The target was a DUF4237 domain-containing protein from *Nakamurella antarctica*.

Target sequence: MFMFRKTKTSSSQFDRLGEDTGRFFYPKGEQLRMRSLPPDAASRPYRTYESTDAPLPEGYSLAQSVIAPWFAQPGGGTQFMVIGPEGYEAQILDLIDAGYLRHV

Starting antibody, VH then VL, each chain numbered sequentially from its first residue: VH: QVQLQQPGAELVQPGTSVRLSCKASGYTFTKFFIHWVKQRPGQGLEWIGEINPRKGYTNYNEKFKTKATLTVDKSSSTAYMQLSSLTSEDSAVYYCTRALPGERGFAYWGQGTLVTVSA VL: DIQMTQSPASLSASVGETVTITCRASGNIGNNLAWYQQKQGKSPQLLVYNTDNLADGVPSRFSGSESGTQYSLKINSLQPEDFGSYYCQHSYEDPYTFGSGTKLELK

Folding the sequences together gives this model.
Amino acid sequence: MFMFRKTKTSSSQFDRLGEDTGRFFYPKGEQLRMRSLPPDAASRPYRTYESTDAPLPEGYSLAQSVIAPWFAQPGGGTQFMVIGPEGYEAQILDLIDAGYLRHV
Amino acid sequence: QVQLQQPGAELVQPGTSVRLSCKASGYTFTKFFIHWVKQRPGQGLEWIGEINPRKGYTNYNEKFKTKATLTVDKSSSTAYMQLSSLTSEDSAVYYCTRALPGERGFAYWGQGTLVTVSA
Amino acid sequence: DIQMTQSPASLSASVGETVTITCRASGNIGNNLAWYQQKQGKSPQLLVYNTDNLADGVPSRFSGSESGTQYSLKINSLQPEDFGSYYCQHSYEDPYTFGSGTKLELK
Repeated sequence: MFMFRKTKTSSSQFDRLGEDTGRFFYPKGEQLRMRSLPPDAASRPYRTYESTDAPLPEGYSLAQSVIAPWFAQPGGGTQFMVIGPEGYEAQILDLIDAGYLRHV
Repeated sequence: QVQLQQPGAELVQPGTSVRLSCKASGYTFTKFFIHWVKQRPGQGLEWIGEINPRKGYTNYNEKFKTKATLTVDKSSSTAYMQLSSLTSEDSAVYYCTRALPGERGFAYWGQGTLVTVSA
Repeated sequence: DIQMTQSPASLSASVGETVTITCRASGNIGNNLAWYQQKQGKSPQLLVYNTDNLADGVPSRFSGSESGTQYSLKINSLQPEDFGSYYCQHSYEDPYTFGSGTKLELK
């Protein structure tokens, strides 16, 4: 069960297994077992990002949660999610386009 | 009043391509993804992919990556899906759909286009 | 990919009965689960999103819930208009897969 809260992240570097068109990202280097990901996630593209001094685009926010355990995986990792204004579907790409995140 | 309008039917020959349309109205087209869903007769629903209409970015179900190509025309608020190299397996109803604000529940559906692939 | 195992495939019930349809996720989807109703020859209609939130206009006799990897749709006091097909779908990570469906028929 994911419990998301709006937050400003203190982490400066992030990663994910998947394209920039996703909405979830993680503190860089967090162990995969802590993310409770399905077994085939490791075959997805690995992407890395860093935050900048630019603000979030207007109306966008970040939420974070602690990932719940799943089967034999312990969870406990931090997950971030991008949220668009008024429920607009959002992608990590929106944060990159606005300059809040950049590839590293 | 969000509406997604699709043509009712397409009759096509095997080995050809078809382009299905989904005209959106009643909201700001560039603020929401358009998702596409396949349903073969008497069978369940399969998510094909999604398109972000602001930049044309797409995500596909791997099963459909070589079958479907999603595009948008922002000036006409219309999403398109091209199906290539048609076979009888592609005979189905194809829906376009849009989620609720803030959620990924698909609240708005086109009426679907029935594609019939016949020799 | 996360698969949704839906049961039962079909269900016969009488008006006034209470029924429950279930889906089991093969991976962690949190609360990212929706339920749809589809009448013969019509588009699907959203019933429940985020596991237990009713979509606008959906009667309160419908409810969604979760226990572990299992998600349930309950329909209290079935009405004639409730017969049709029902599908679950997760919306966590793509592909956003659907359950195989449950056909709810009048006994």

Both the structures and the binding verdicts described here were computed; none of them was measured.

The first change to the binder was K31F in VH, within CDR-H1, the chain's first binding loop. The predicted outcome for binding was a large decline. In the starting design, K31 lay against the target's Y88. The mutant's F31 had no reliably modelled position, so its contacts could not be compared. Swapping lysine for phenylalanine removed a positive charge, and that may have mattered beside a target stretch containing E86 and E89. The starting design remained the best design so far.

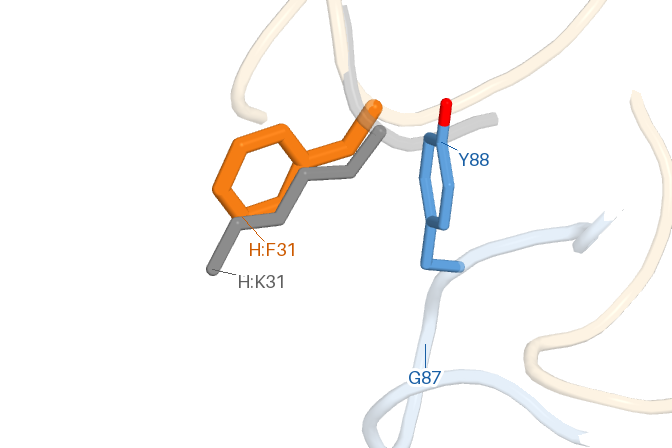
VH K31F beside target residues G87 and Y88, with the old side chain in gray, the new one in orange and the target in blue. Dashes in these pictures mark polar contacts in a single prediction; the discussion ignores those that don't recur across predictions.

The next mutant paired F33W in CDR-H1 of VH with E93Y in CDR-L3 of VL. The takeaway for this pair was that predicted binding deteriorated badly. F33 had packed against the target's E89 and Q91, and its backbone had hydrogen-bonded to E89. E93 had formed a salt bridge with the target's R16 and touched F24. Neither new side chain was placed with confidence. Tyrosine carries no negative charge to offer R16, which may have contributed, but the pair cannot show which mutation did the harm.

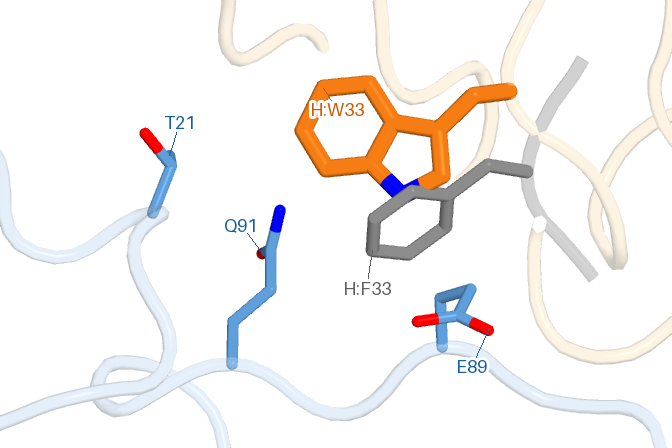
VH F33W, shown with target residues T21, E89 and Q91.

R54L in CDR-H2 of VH was then combined with Y92D in CDR-L3 of VL. As a result of the two mutations, much of the predicted affinity toward the target was lost. R54 had rested on the target's Y88 and formed a salt bridge with D94. Y92 had packed on F2 and F24 and hydrogen-bonded to Q79. The replacements had no dependable modelled contacts. Leucine cannot form a salt bridge, and aspartate has no aromatic ring, so both original roles were probably compromised; their separate costs stayed unknown.

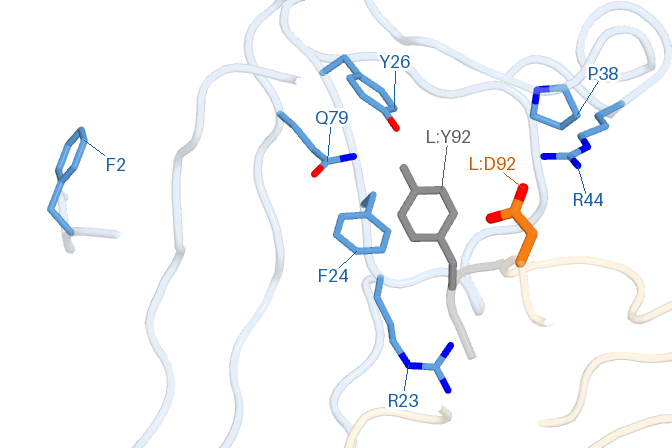
VL Y92D, shown with target residues F2, R23, F24, Y26, P38, R44 and Q79.

VH F33L revisited CDR-H1, this time alone. The model estimated that it left binding about unchanged. L33 still packed on the target's E89, but the contact with Q91 and the backbone hydrogen bond to E89 disappeared. In VL, Y92 gained a hydrogen bond to the target's Y26, while N28 lost F2 and E93 lost F24. Leucine is also nonpolar, which may be why the swap was tolerated. The mutation was not carried forward.

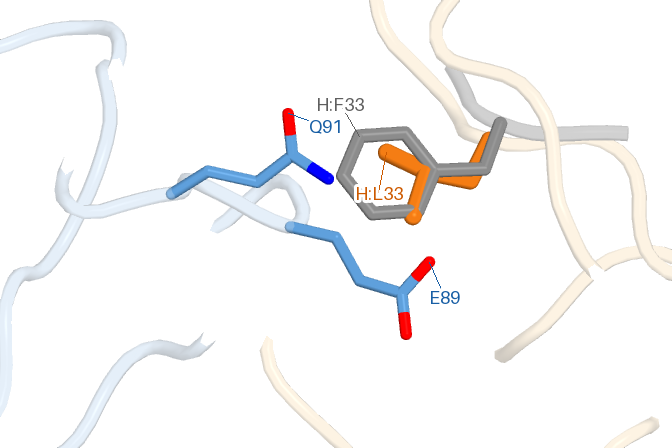
VH F33L, shown with target residues E89 and Q91.

The mutation A99L fell in CDR-H3 of VH. For the binder carrying it, association with the target was predicted to be favored over the best design so far. A99 had only grazed the target's E89, whereas L99 packed against it. Nearby, F33 of VH also gained a contact with the target's A90. Leucine's larger nonpolar side chain probably filled space that alanine had left open. A99L was carried forward, and this mutant became the best design so far.

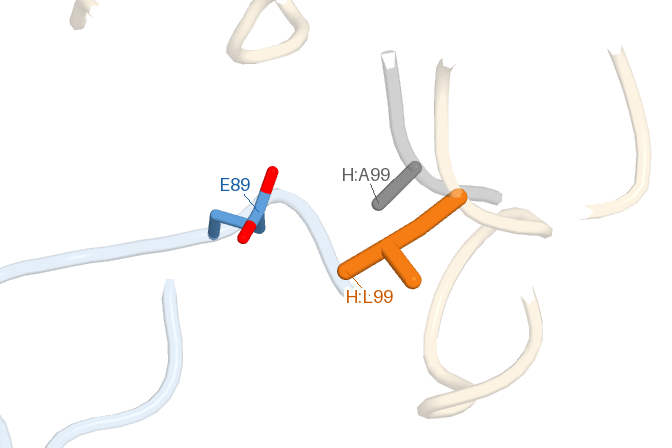
VH A99L, shown with target residue E89.

N31Y changed CDR-L1 of VL. Predicted affinity decreased relative to the best design so far. The new tyrosine did pack on the target's F2, which N31 had scarcely touched. Elsewhere, VH E50 gained a salt bridge with the target's R23 and VL Y96 a hydrogen bond to the same residue. Against that, VL S91 lost its backbone hydrogen bond to R23, and VH Y57 lost its packing on D97. These mixed contacts do not explain the decline. The mutation was dropped.

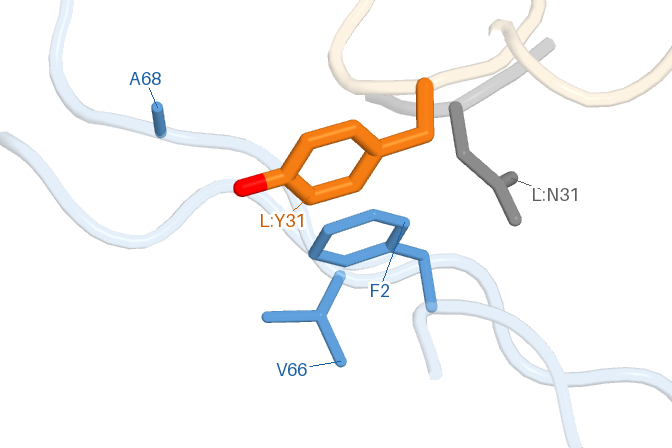
VL N31Y, with the old binder laid onto the new pose, near target residues F2, V66 and A68.

Another change to the binder was R104D in CDR-H3 of VH. The predicted outcome for binding was a decline. R104 had paired with the target's E89 while packing on R23, a residue of its own charge. D104 reversed the arrangement, forming a salt bridge with R23 and giving up the one with E89. Further losses followed: VH R54 to the target's Y60, VL D1 to R44, and VL N28 to the backbone of A68. The new salt bridge probably did not compensate for all of these. The best design so far stood.

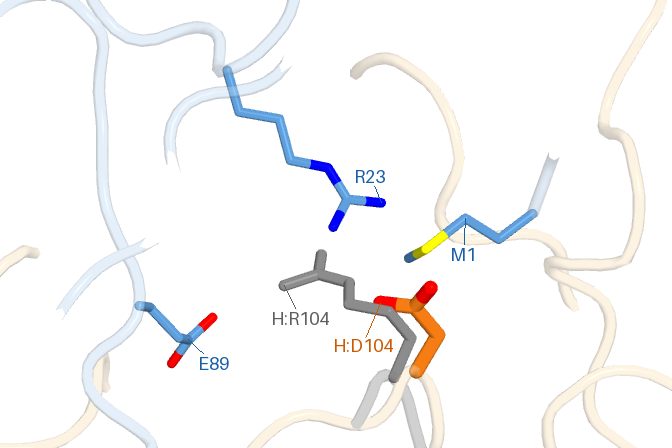
VH R104D, shown with target residues M1, R23 and E89.

Y57R in CDR-H2 of VH was tried together with N31Y in VL. The takeaway for the pair was that predicted binding deteriorated. Y57 had packed on the target's L93 and D97 and hydrogen-bonded to D97; R57 kept only L93. Despite arginine's positive charge, no salt bridge with D97 appeared. This time Y31 made no steady contact with the target, unlike in its earlier trial. VH F33 also lost A90, and VL E93 lost F24. The lost D97 contacts may have contributed, but the pairing prevents a firm assignment.

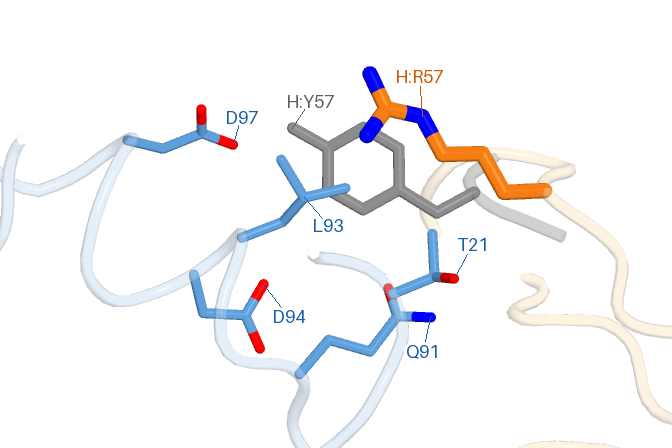
VH Y57R, shown with target residues T21, Q91, L93, D94 and D97.

Next came F33Y in VH with Y92F in VL, which add and remove a hydroxyl respectively. As a result of the two mutations, some predicted affinity toward the target was lost. Y33 kept its backbone hydrogen bond to the target's E89 and gained a hydrogen bond to Q91, but lost A90. F92 packed on Y26, M34, I67 and Q79, with a backbone hydrogen bond to Q79. The whole pose shifted, and VH R54 and Y57 lost hydrogen bonds to Y60 and D97. Those losses may have outweighed the gains, though neither mutation was isolated.

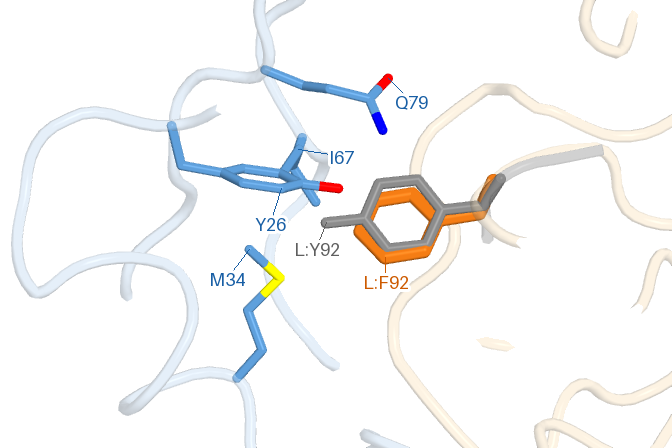
VL Y92F, with the old binder laid onto the new pose, near target residues Y26, M34, I67 and Q79.

Two VH mutations followed: F32W in CDR-H1 and R54K in CDR-H2. The model estimated that together they diminished binding. W32 gained packing on the target's Y88, where F32 had made no steady contact. R54 had formed a salt bridge with D94 and hydrogen bonds to Y60 and the backbone of E89; K54 held none of them. The neighboring K55 did pick up D94. Keeping the positive charge at position 54 was evidently not enough to preserve its contacts, but the decline belongs to the pair.

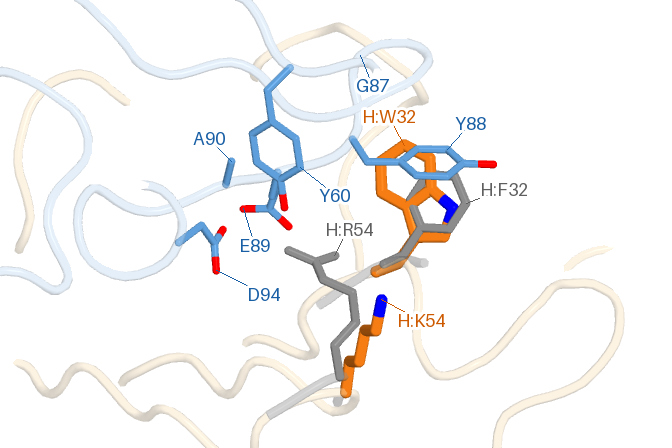
VH R54K and F32W, shown with target residues Y60, G87, Y88, E89, A90 and D94.

The next mutant combined T58A in CDR-H2 with P101Y in CDR-H3, both in VH. For the binder carrying them, association with the target was predicted to be strongly favored over the best design so far. A58 made a backbone hydrogen bond to the target's T21, while Y101 only brushed E86 and G87. The pose shifted: VH K31 gained hydrogen bonds to E86 and E89, and F32 packed on E89. VH E50 also moved away from E89, probably easing a repulsion between like charges. The credit cannot be divided between the mutations. Both were carried forward alongside A99L, giving a new best design so far.

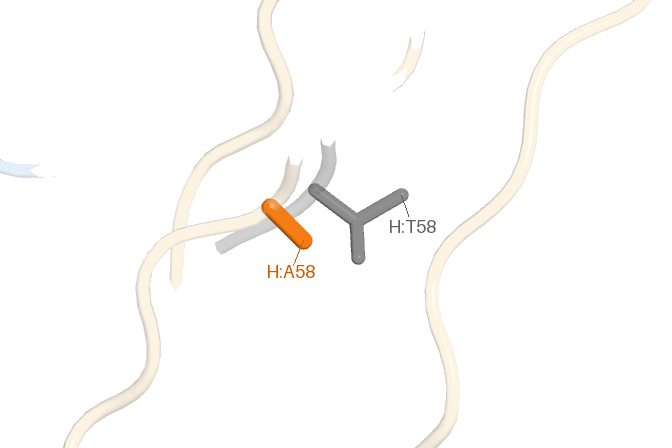
VH T58A, with no target residue close enough to be drawn.

R54H in VH was then joined by Y96G in CDR-L3 of VL. Predicted affinity decreased greatly relative to the best design so far. H54 still packed on the target's Y88 but lost the salt bridge with D94. G96 made no steady contact, though Y96 had offered only a slight one with F24. VL E93 also lost its contacts with F24 and Y26. Histidine is a weaker carrier of positive charge than arginine, which may account for the missing salt bridge; the cost of each mutation remained unresolved.

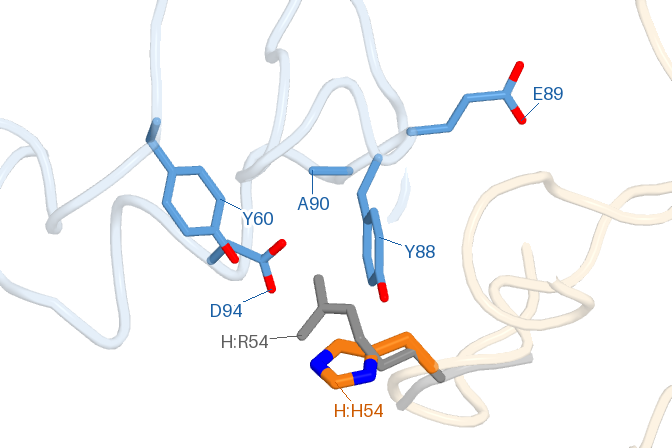
VH R54H, shown with target residues Y60, Y88, E89, A90 and D94.

The binder was changed again with F33A and L99I, both in VH. The predicted outcome for binding was a large decline. F33 had reached the target's R23, E89, A90 and Q91, while A33 merely grazed E89. I99 did pack on E89, more firmly than L99 had. The pose shifted, costing K31 its hydrogen bond to the backbone of E86, N52 its packing on Q91 and K55 its salt bridge with D94. Alanine was probably too small to fill the phenylalanine's place, but L99I was not tested separately.

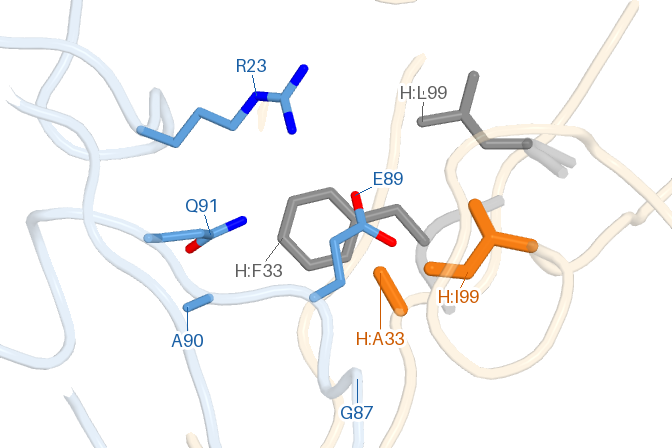
VH F33A and L99I, shown with target residues R23, G87, E89, A90 and Q91.

E50W altered CDR-H2 of VH. The takeaway was that predicted binding deteriorated sharply. E50 had lightly touched the target's R23; W50 packed on T21 instead. The pose moved, and K31 lost its hydrogen bonds to E86 and E89, while F32 lost its packing on E89. VH H35 and L99 gained contacts with E89, and K55 gained a salt bridge with D97. Tryptophan's much greater bulk may have forced this rearrangement. The best design so far was unchanged.

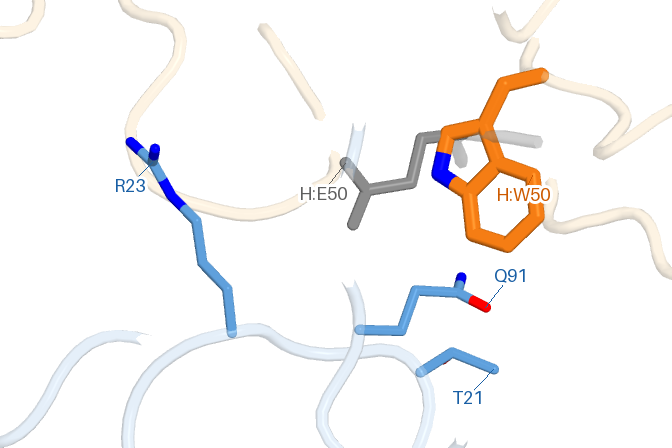
VH E50W, shown with target residues T21, R23 and Q91.

The mutation F33M returned to CDR-H1 of VH. As a result, much of the predicted affinity toward the target was lost. M33 kept its packing on the target's E89 and Q91 and its backbone hydrogen bond to E89, but lost R23 and A90. In the shifted pose, F32 lost E89, Y57 lost its backbone hydrogen bond to Q91, and K55 exchanged D94 for D97. VH E50 also came close to E89, and this meeting of like charges may have added to the cost.

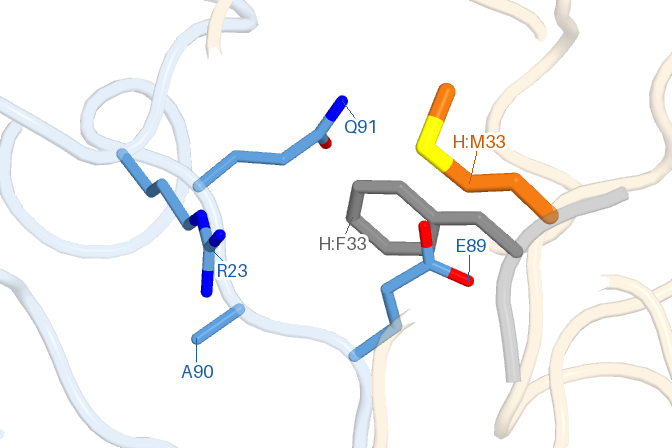
VH F33M, shown with target residues R23, E89, A90 and Q91.

E93D shortened an acidic side chain in CDR-L3 of VL. The model estimated that it left binding about unchanged. E93 had formed salt bridges with the target's R35 and R44; D93 formed one with R16 instead. Both packed on F24 and hydrogen-bonded to Y26, although VL P95 lost its contact with R44. The retained negative charge probably explains the tolerance, since this part of the target offers several arginines. The mutation was not adopted.

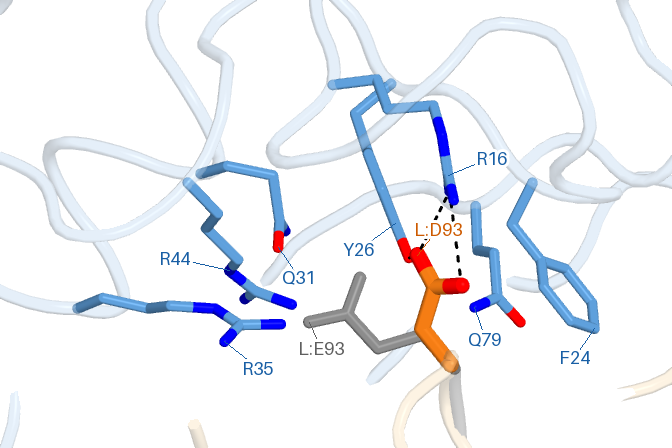
VL E93D, shown with target residues R16, F24, Y26, Q31, R35, R44 and Q79.

The best design overall carried three VH mutations, A99L, T58A and P101Y, and was predicted to bind far better than the starting antibody.

Final sequence, VH then VL: VH: QVQLQQPGAELVQPGTSVRLSCKASGYTFTKFFIHWVKQRPGQGLEWIGEINPRKGYANYNEKFKTKATLTVDKSSSTAYMQLSSLTSEDSAVYYCTRLLYGERGFAYWGQGTLVTVSA VL: DIQMTQSPASLSASVGETVTITCRASGNIGNNLAWYQQKQGKSPQLLVYNTDNLADGVPSRFSGSESGTQYSLKINSLQPEDFGSYYCQHSYEDPYTFGSGTKLELK

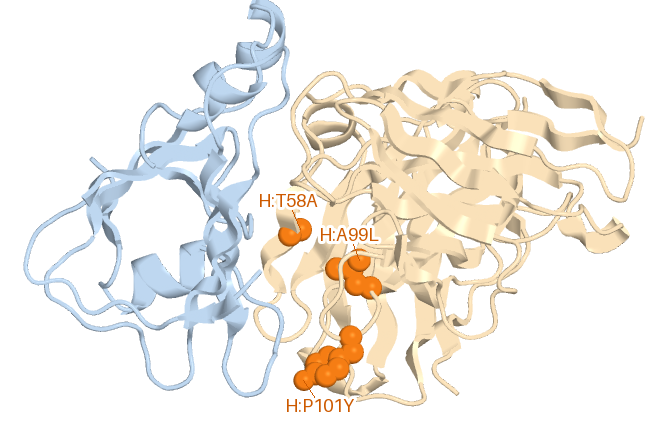
The whole final complex, with the target in pale blue, the binder in pale orange and the side chains that differ from the start as orange spheres.

What did this target want from a binder? Along its E86 to Q91 stretch, the predictions favored VH K31 for its positive charge and F33 for broad, nonpolar packing. Leucine at 33 was about neutral in the starting design, but methionine was costly in the later one; tryptophan, tyrosine and alanine also declined, each alongside another mutation. At VH 99, leucine was favored over alanine.

Beside Y88 and D94, the predictions favored arginine at VH 54. Leucine, lysine and histidine all accompanied declines, though never alone. R104 was favored over aspartate, and E50 over tryptophan. T58A and P101Y were favored only as a pair.

On the VL side, an acidic residue at 93 suited the arginines R16, R35 and R44, with glutamate and aspartate about equal. Y92 packed on the target's Y26 and I67 in the final model; its replacements declined only in pairs. Tyrosine at VL 31 was best avoided, even where it gained a contact.

Overall, the predictions favored matching charges to the target's acidic and arginine-rich patches, keeping F33, and distrusting any single new contact that came with a shifted pose and losses elsewhere.